# Redesigning a Minibinder for a Carboxymuconolactone Decarboxylase Family Protein

The target is a carboxymuconolactone decarboxylase family protein from Devosiaceae; the sequence shown may be one domain of it.

Target sequence: MTQRMQNPAFAIANVGPALISLGQALGAARTGNIQPKLVLLTHVRTSQLNGCSYCVSFHSREARKAGETEDRLYAVAAFRHSSLFSPAEKVALELTEAVTVVGSGEMVSDALWAEAGRYFTQEELAALLLEIATTNLWNRLNAATRQQFHLKAAAAAA

Starting binder sequence: MTKEDLANEFEYLFFDFYDAIFFGNSEVSKEDLEEMIEDFEDDAKDPNVDPGTKQLLEFMIKLLKKKLEKQ

Computed backbone of the complex, before any changes:
């Protein structure tokens, strides 16, 4: 399948550098309970919800490099009743779904917000929400324009 | 390389090194970073590169050189 255009993130002067700089700032802010493994888990879930096959593949590969297991990746779409995820991880995934799937009504319920505050500080919640929101940005640009994904090993074989 | 080839190569290489750039658990050696910088510098000099892709390449070169200095 041919992509529809160059990735829009890289098609307008100054926009690509700004998006890359935002990603670097968010990476530098990963402290406390907002660690790479949790962030990558939310990236995978966000990408599944947005239907970005490129993003699911990319973020799953990154998660595996960061020590994530196949069993957790297989189960993440059904996290609520899985014993594989901590309560804090489940709240982060609930926030991921709430922020990603736009529907009727308020995006994040008072109950979910209160539960999130039990596991995350305000600074951690700001970081987590920004990670989810920026992953949505990349997912939606990639999905809308049919961006291709080539695994490093697959590209070498071709 | 065509204009389109240069833009696509940037995107491919950017995402290929994304975890090294943002997550810090890279196995990318100093020599691999130096090679990547050289490749980006060569692409930035290609007469077919459009101004937008050139800006991205130059931005990444600065970023990668800064990372190299910390190794």
């Amino acid at each position: 399948m041919t992509q529809r255009m160059q990735n829009p993130a890289f098609a307008i002067a100054n926009v690509g550098p700004a998006l890359i700089s935002l990603g670097q700032a968010l990476g530098a802010a990963r402290t406390g309970n907002i660690q790479p493994k949790l962030v990558l888990l939310t990236h995978v879930r966000t990408s599944q919800l947005n239907g970005c096959s490129y993003c699911v593949s990319f973020h799953s590969r990154e998660a595996r490099k960061a020590g994530e297991t196949e069993d957790r990746l297989y189960a993440v779409a059904a996290f609520r009743h899985s014993s594989l995820f901590s309560p804090a991880e489940k709240v982060a995934l609930e926030l991921t779904e709430a922020v990603t799937v736009v529907g009727s009504g308020e995006m994040v319920s008072d109950a979910l917000w209160a539960e999130a505050g039990r596991y995350f500080t305000q600074e951690e919640l700001a970081a987590l929400l920004l990670e989810i929101a920026t992953t949505n940005l990349w997912n939606r640009l990639n999905a809308a324009t049919r961006q291709q994904f080539h695994l490093k090993a697959a590209a070498a074989a071709a | 390389m065509t204009k389109e080839d240069l833009a696509n190569e940037f995107e491919y290489l950017f995402f290929d090194f994304y975890d090294a750039i943002f997550f810090g658990n890279s196995e990318v050696s100093k020599e691999d970073l130096e090679e990547m910088i050289e490749d980006f510098e060569d692409d930035a000099k290609d007469p077919n590169v459009d101004p937008g892709t050139k800006q991205l390449l130059e931005f990444m070169i600065k970023l990668l050189k800064k990372k190299l200095e910390k190794q």

Every structure and every score here is computed, and no laboratory measurement of binding backs up any of them.

## 1. A to Q at position 7

What happens when the small alanine at position 7, on the binder's helix 1, becomes a longer, polar glutamine? The variant is superior by the score and becomes the parent sequence. A7 has no lasting contact with the target, while Q7 just reaches the target's Q6. Nearby, the binder's Y12 now packs against K152, though E11 stops packing on N7. A polar side chain probably suits this polar patch, but so light a contact explains only part of the gain.

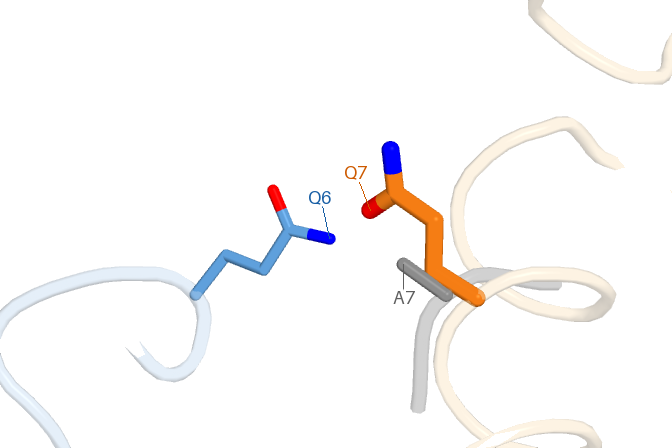
Close-up of A7Q beside the target's Q6, with the old side chain in gray, the new one in orange and the target in blue. Only one of the repeated predictions is pictured each time, with dashes for its possible hydrogen bonds; only those that persist from model to model count as bonds in the text.

## 2. D to L at position 5 and E to S at position 11

Can helix 1 trade two acidic residues for a greasy leucine at position 5 and a small serine at position 11? By the score this variant is far inferior, so the parent sequence stays. Position 5 has no steady contact before or after. E11 packs on the target's F10, whereas S11 only grazes Q147, and the whole binder shifts in the model. Serine's short side chain may offer too little here, but the two mutations can't be separated.

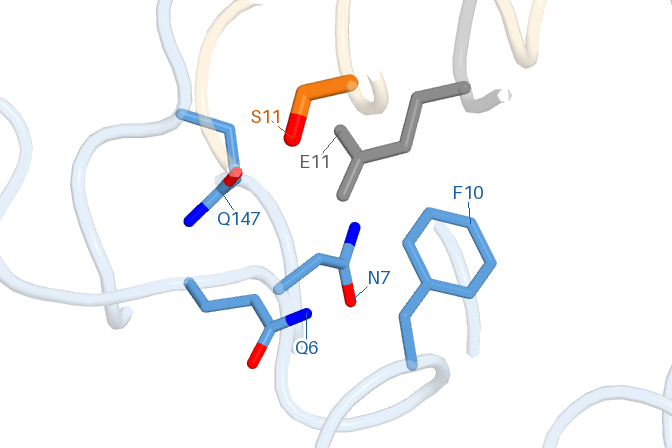
Close-up of E11S, with the target's Q6, N7, F10 and Q147.

## 3. L to F at position 56 and F to W at position 59

Does more aromatic bulk help on helix 3, with phenylalanine at position 56 and tryptophan at position 59? The variant is far inferior by the score, and the parent sequence is kept. In the parent, L56 packs on the target's F10, G16 and P17, and F59 on P17 and I20. With both mutations, the model no longer places the binder reliably. The larger side chains may be too big for this surface, though this pair doesn't show which one matters more.

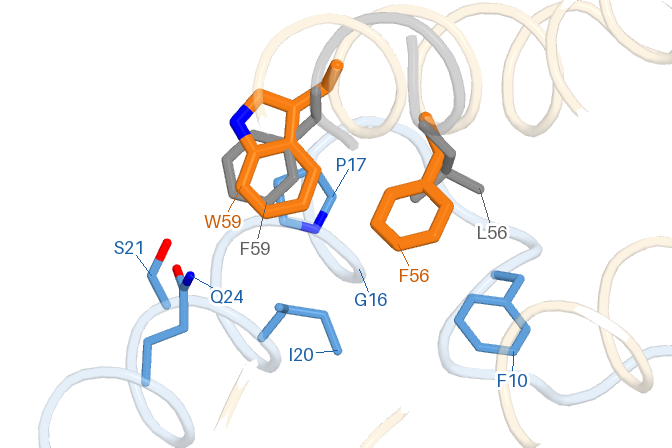
Close-up of L56F and F59W, with the target's F10, G16, P17, I20, S21 and Q24.

## 4. F to L at position 10

The binder and the target each have a phenylalanine at position 10, and the two pack together. Will leucine do on the binder's side? The score puts this variant far behind, a clearly inferior result that leaves the parent sequence in place. The model finds no dependable placement for the mutated binder. Leucine is still greasy but has no aromatic ring, so the ring-bearing side chain is probably what this spot needs.

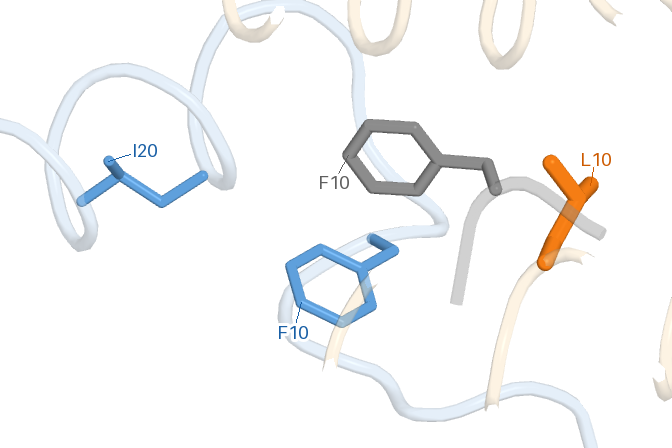
Close-up of F10L, with the target's F10 and I20.

## 5. L to M at position 63

How does a longer, more flexible methionine fare at position 63, towards the end of helix 3? Far inferior, by the score, and the parent sequence carries on. Yet M63 keeps the packing on the target's Q24 and adds I20. The binder also shifts: F15 gains R61, E62 and K65, while F14 loses I20 and D19 loses E62. The contacts at position 63 don't explain the drop.

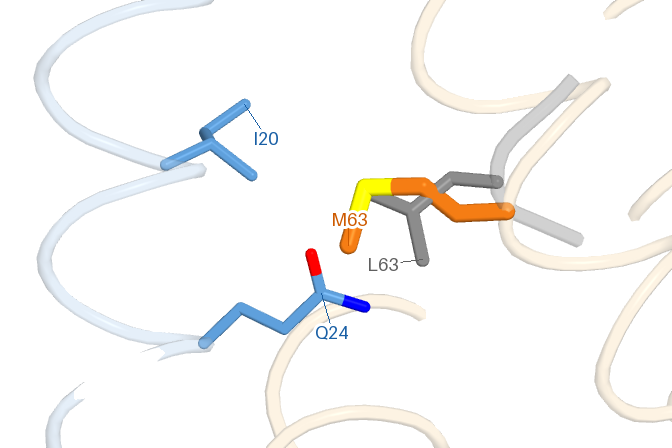
Close-up of L63M, with the target's I20 and Q24.

## 6. G to A at position 52

What does a single methyl group do at position 52, at the start of helix 3? The variant is superior by the score, and it takes over as the parent sequence. G52 has no steady contact with the target, whereas A52 packs on I12. Elsewhere, D19 gives up its packing on E62. A small greasy side chain against a greasy isoleucine is a likely reason for the gain.

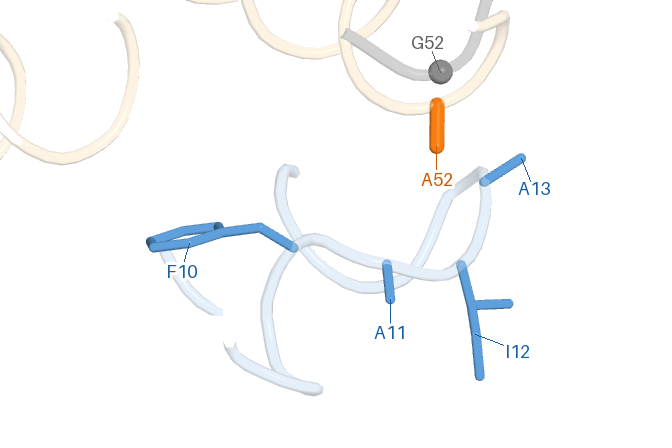
Close-up of G52A, with the target's F10, A11, I12 and A13.

## 7. E to Q at position 11

Position 11 comes up again, this time alone: does it matter if glutamate loses its charge but keeps its size? By the score the variant is neither superior nor inferior, so the parent sequence stays. Q11 still packs on the target's F10 and adds hydrogen bonds to N7 and Q147. The binder's N8 also gains one to Q3, while Q55 stops packing on N14. The negative charge seems dispensable here, and the extra hydrogen bonds bring no visible benefit.

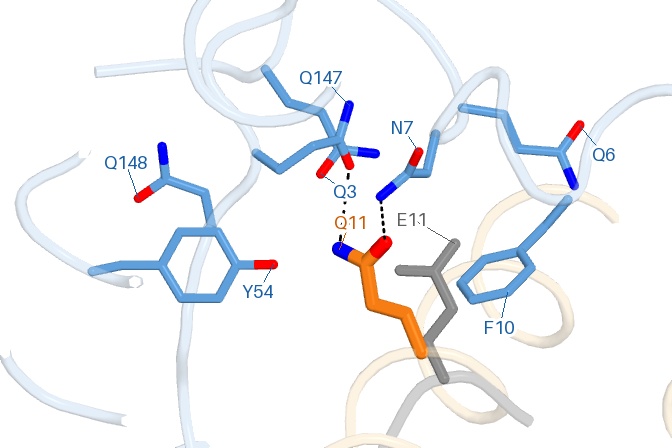
Close-up of E11Q, with the target's Q3, Q6, N7, F10, Y54, Q147 and Q148.

## 8. L to Q at position 56

Can position 56 take a polar side chain of roughly leucine's length? Glutamine makes the variant far inferior by the score, and the parent sequence is unchanged. L56 packs on the target's F10, G16 and P17; with Q56, the model has no trustworthy placement for the binder. Burying a polar group against this mostly greasy patch is probably costly.

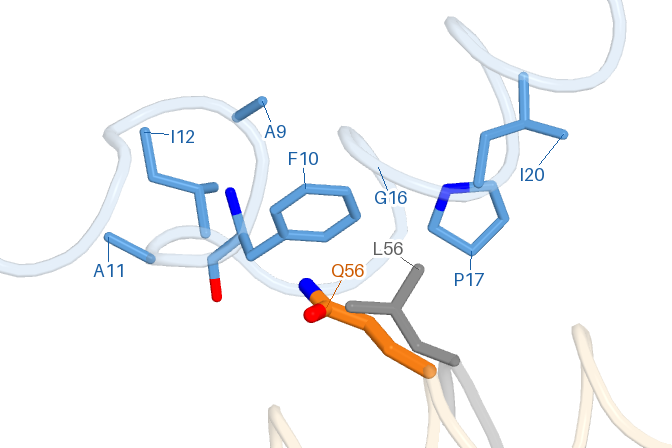
Close-up of L56Q, with the target's A9, F10, A11, I12, G16, P17 and I20.

## 9. G to P at position 24

Would a stiff proline suit position 24, in the loop just after helix 1? The variant is inferior by the score, and the parent sequence remains. G24 makes no steady contact, and P24 merely touches the target's G27. The changes farther away are mixed: F15 gains R61 and E62 and F17 gains I20, but F14 loses I20, F23 loses V39 and Q55 loses P17. Proline's rigidity may disturb the neighboring residues.

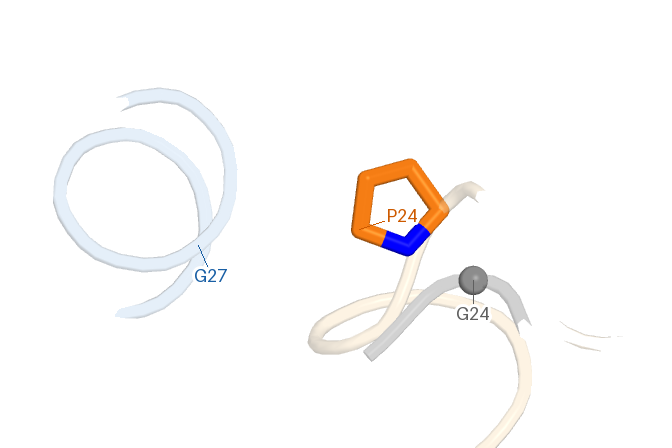
Close-up of G24P, with the target's G27.

## 10. F to V at position 15

How much of the phenylalanine at position 15 on helix 1 is needed? With valine there, the variant is inferior by the score, and the parent sequence holds. F15 packs on the target's F10, F58 and F149; V15 keeps the last two but loses F10. E11 also drops its packing on F10, and Q55 its packing on P17. Valine is probably too small to fill this aromatic pocket.

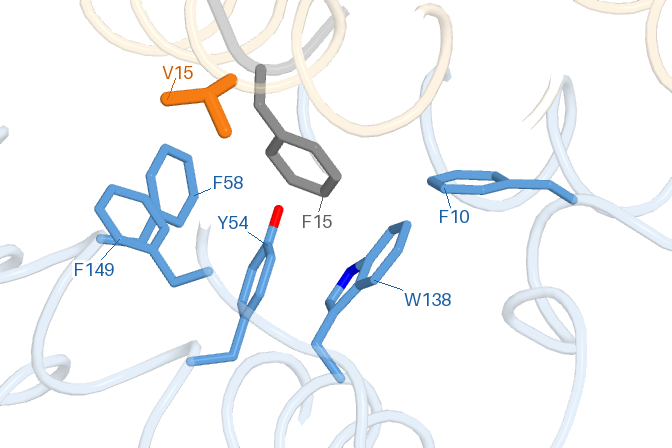
Close-up of F15V, with the target's F10, Y54, F58, W138 and F149.

## 11. I to S at position 21

Position 21 sits at the edge of the contact area on helix 1. Does it tolerate a small, polar serine? The result is inferior by the score, and the parent sequence stays put. I21 only skims the target's I20 and Q24, and S21 has no steady contact. The binder shifts too: F14 and Y18 pick up W138, while F22 loses G23 and Q24. Losing a greasy side chain is a plausible cause, though the direct contact is slight to begin with.

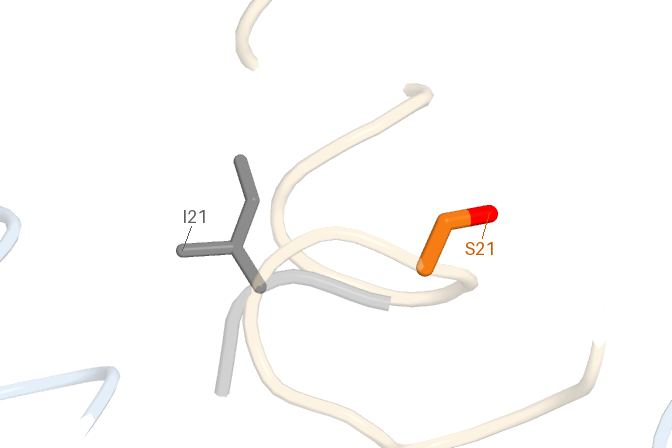
Close-up of I21S, with the old binder laid onto the new pose and no target residue near enough to draw.

## 12. F to L at position 10 and T to N at position 53

Leucine returns at position 10, now alongside asparagine at position 53 on helix 3. Does the partner change the picture? This variant is again far inferior by the score, and the parent sequence is retained. N53 gains a hydrogen bond to the target's Q6, but L10 loses all steady contact with the target's F10. Since F10L alone also scores far lower, that mutation is probably the main burden; the effect of T53N by itself stays unknown.

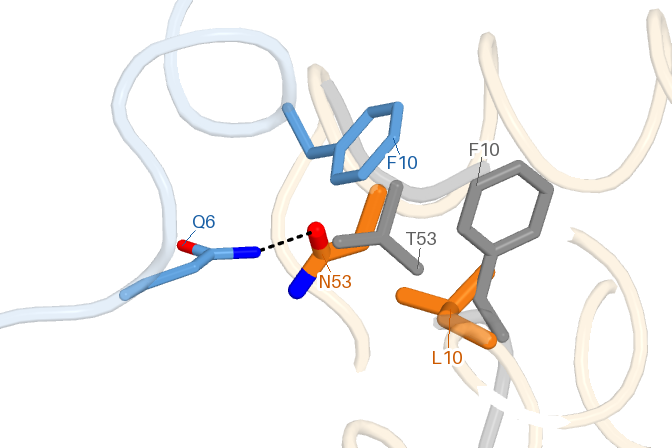
Close-up of T53N and F10L, with the target's Q6 and F10.

## 13. Y to F at position 12 and F to N at position 23

What if one aromatic on helix 1 loses its hydroxyl, at position 12, while another becomes a polar asparagine, at position 23? The variant is inferior by the score, and the parent sequence continues. F12 packs on the target's F149, where Y12 only brushes H150. F23 packs on R30, P36, V39 and L40, but N23 just touches R30. The lost greasy packing at position 23 may outweigh the gain at position 12, though neither mutation is tested alone.

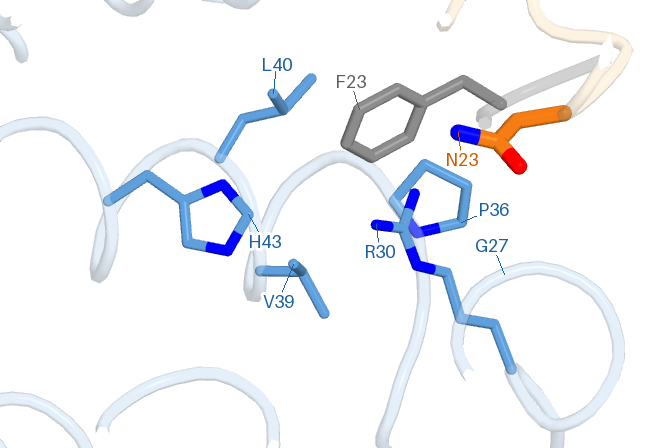
Close-up of F23N, with the target's G27, R30, P36, V39, L40 and H43.

## 14. F to S at position 14 and Q to D at position 55

Next come serine for phenylalanine at position 14, on helix 1, and aspartate for glutamine at position 55, on helix 3. Can the interface absorb both? It's far inferior by the score, and the parent sequence stands. F14 packs on the target's F10 and I20, and Q55 hydrogen-bonds to N14, including its backbone, and packs on N14 and P17. Neither replacement keeps a steady contact. Both losses look harmful, but their shares can't be told apart.

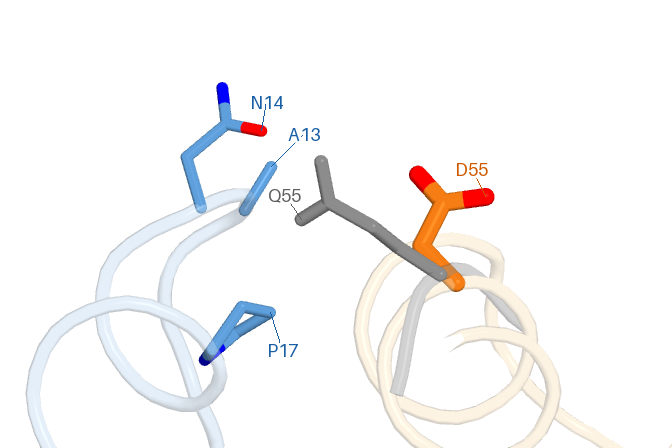
Close-up of Q55D, with the target's A13, N14 and P17.

## 15. I to V at position 21

Is valine, still greasy and only slightly smaller, a gentler swap at position 21? This variant too is inferior by the score, so the parent sequence is kept. V21 actually packs on the target's Q24, where I21 only skims it. Among the other changes, F17 gains I20, while E11 loses F10 and Q55 loses P17. The contacts at position 21 don't account for the result.

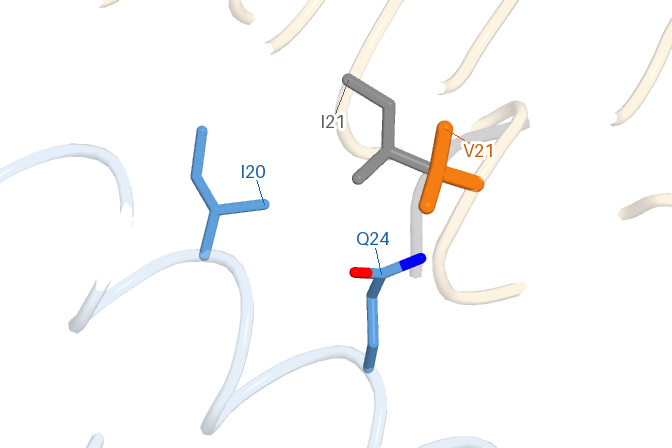
Close-up of I21V, with the target's I20 and Q24.

## 16. L to D at position 63

Could position 63 use a charged side chain to address the target's polar Q24? By the score the aspartate variant is far inferior, and the parent sequence remains. D63 does form a hydrogen bond to Q24 in place of leucine's packing. Elsewhere, Y18 loses F58 and F23 loses P36. One hydrogen bond probably doesn't repay the loss of a greasy side chain.

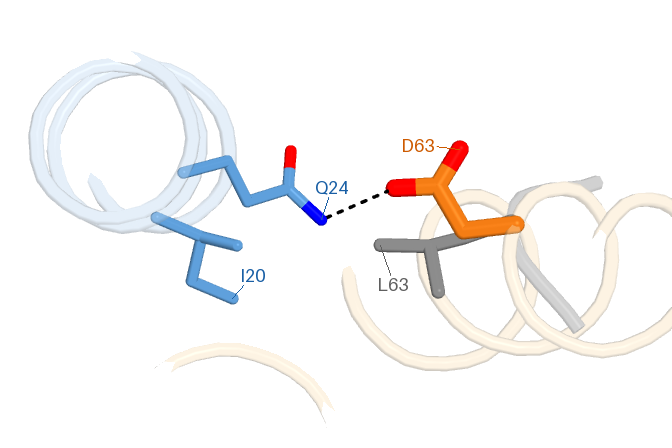
Close-up of L63D, with the target's I20 and Q24.

## 17. L to F at position 56

With position 59 left alone, does phenylalanine work at position 56? The variant is far inferior by the score, and the parent sequence is untouched. F56 keeps leucine's contacts with the target's F10, G16 and P17 and even adds I20. However, F23 loses P36 and Q55 loses P17. More contact at this position evidently isn't enough; the ring may be too bulky for its surroundings.

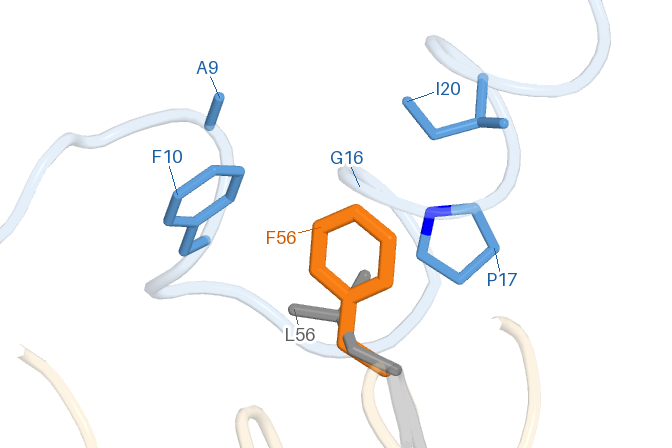
Close-up of L56F, with the target's A9, F10, G16, P17 and I20.

## 18. Y to W at position 18 and F to V at position 22

Finally for helix 1, what if position 18 gets a larger aromatic and position 22 a smaller greasy residue? The variant is superior by the score and becomes the parent sequence. W18 packs on the target's F58 and W138, where Y18 packs on F58 and E62. V22 keeps G23 and Q24 but loses I20 and the backbone hydrogen bond to R30. F15 gains R61, E62 and K65. Tryptophan among aromatics is a likely help, but the two mutations aren't separated.

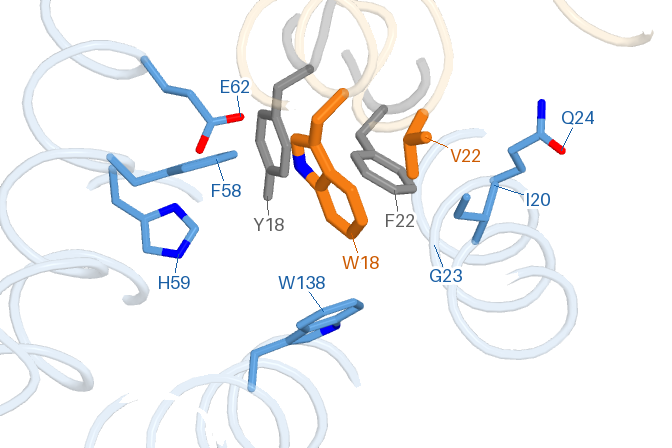
Close-up of F22V and Y18W, with the target's I20, G23, Q24, F58, H59, E62 and W138.

## The best design

This last variant is the best overall, combining A7Q, G52A, Y18W and F22V, and it is far superior to the starting design by the score.

Final binder sequence: MTKEDLQNEFEYLFFDFWDAIVFGNSEVSKEDLEEMIEDFEDDAKDPNVDPATKQLLEFMIKLLKKKLEKQ

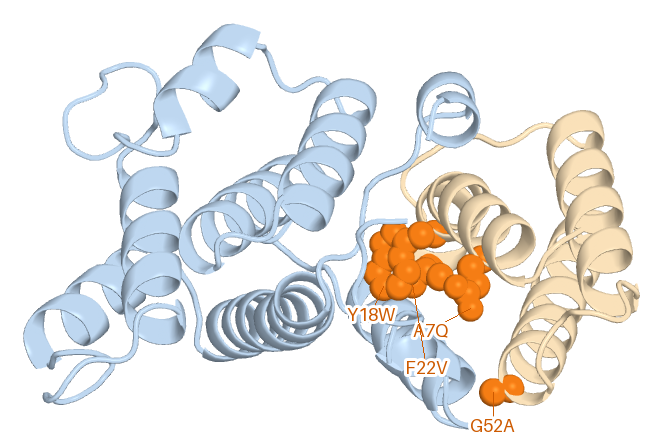
The whole final complex, with the target in pale blue, the binder in pale orange and the side chains that differ from the start as orange spheres.

## What this target wants from a binder

The predictions favor a greasy, closely fitted interface built from helices 1 and 3. On helix 1, keep phenylalanine at position 10 against the target's F10, and at position 15 near F58 and F149. Position 18 appears to like tryptophan beside F58 and W138, and position 22 appears to accept valine, though those two are only tested together. Phenylalanines at 14 and 23 also look valuable, with the same caution about paired mutations.

On helix 3, leucine is favored at positions 56 and 63: polar replacements score far lower, and so do phenylalanine at 56 and methionine at 63. Alanine at 52 suits the target's I12. Glutamine at 55, which hydrogen-bonds to N14, seems worth keeping, although its only replacement is tested alongside another mutation.

Polar side chains fit best at the rim, such as glutamine at position 7, while position 11 accepts either glutamate or glutamine. Avoid polar swaps in the greasy center, proline at 24, and changes to isoleucine 21, even mild ones. Above all, don't judge a mutation by its new contacts alone: several variants here gain contacts and still score lower.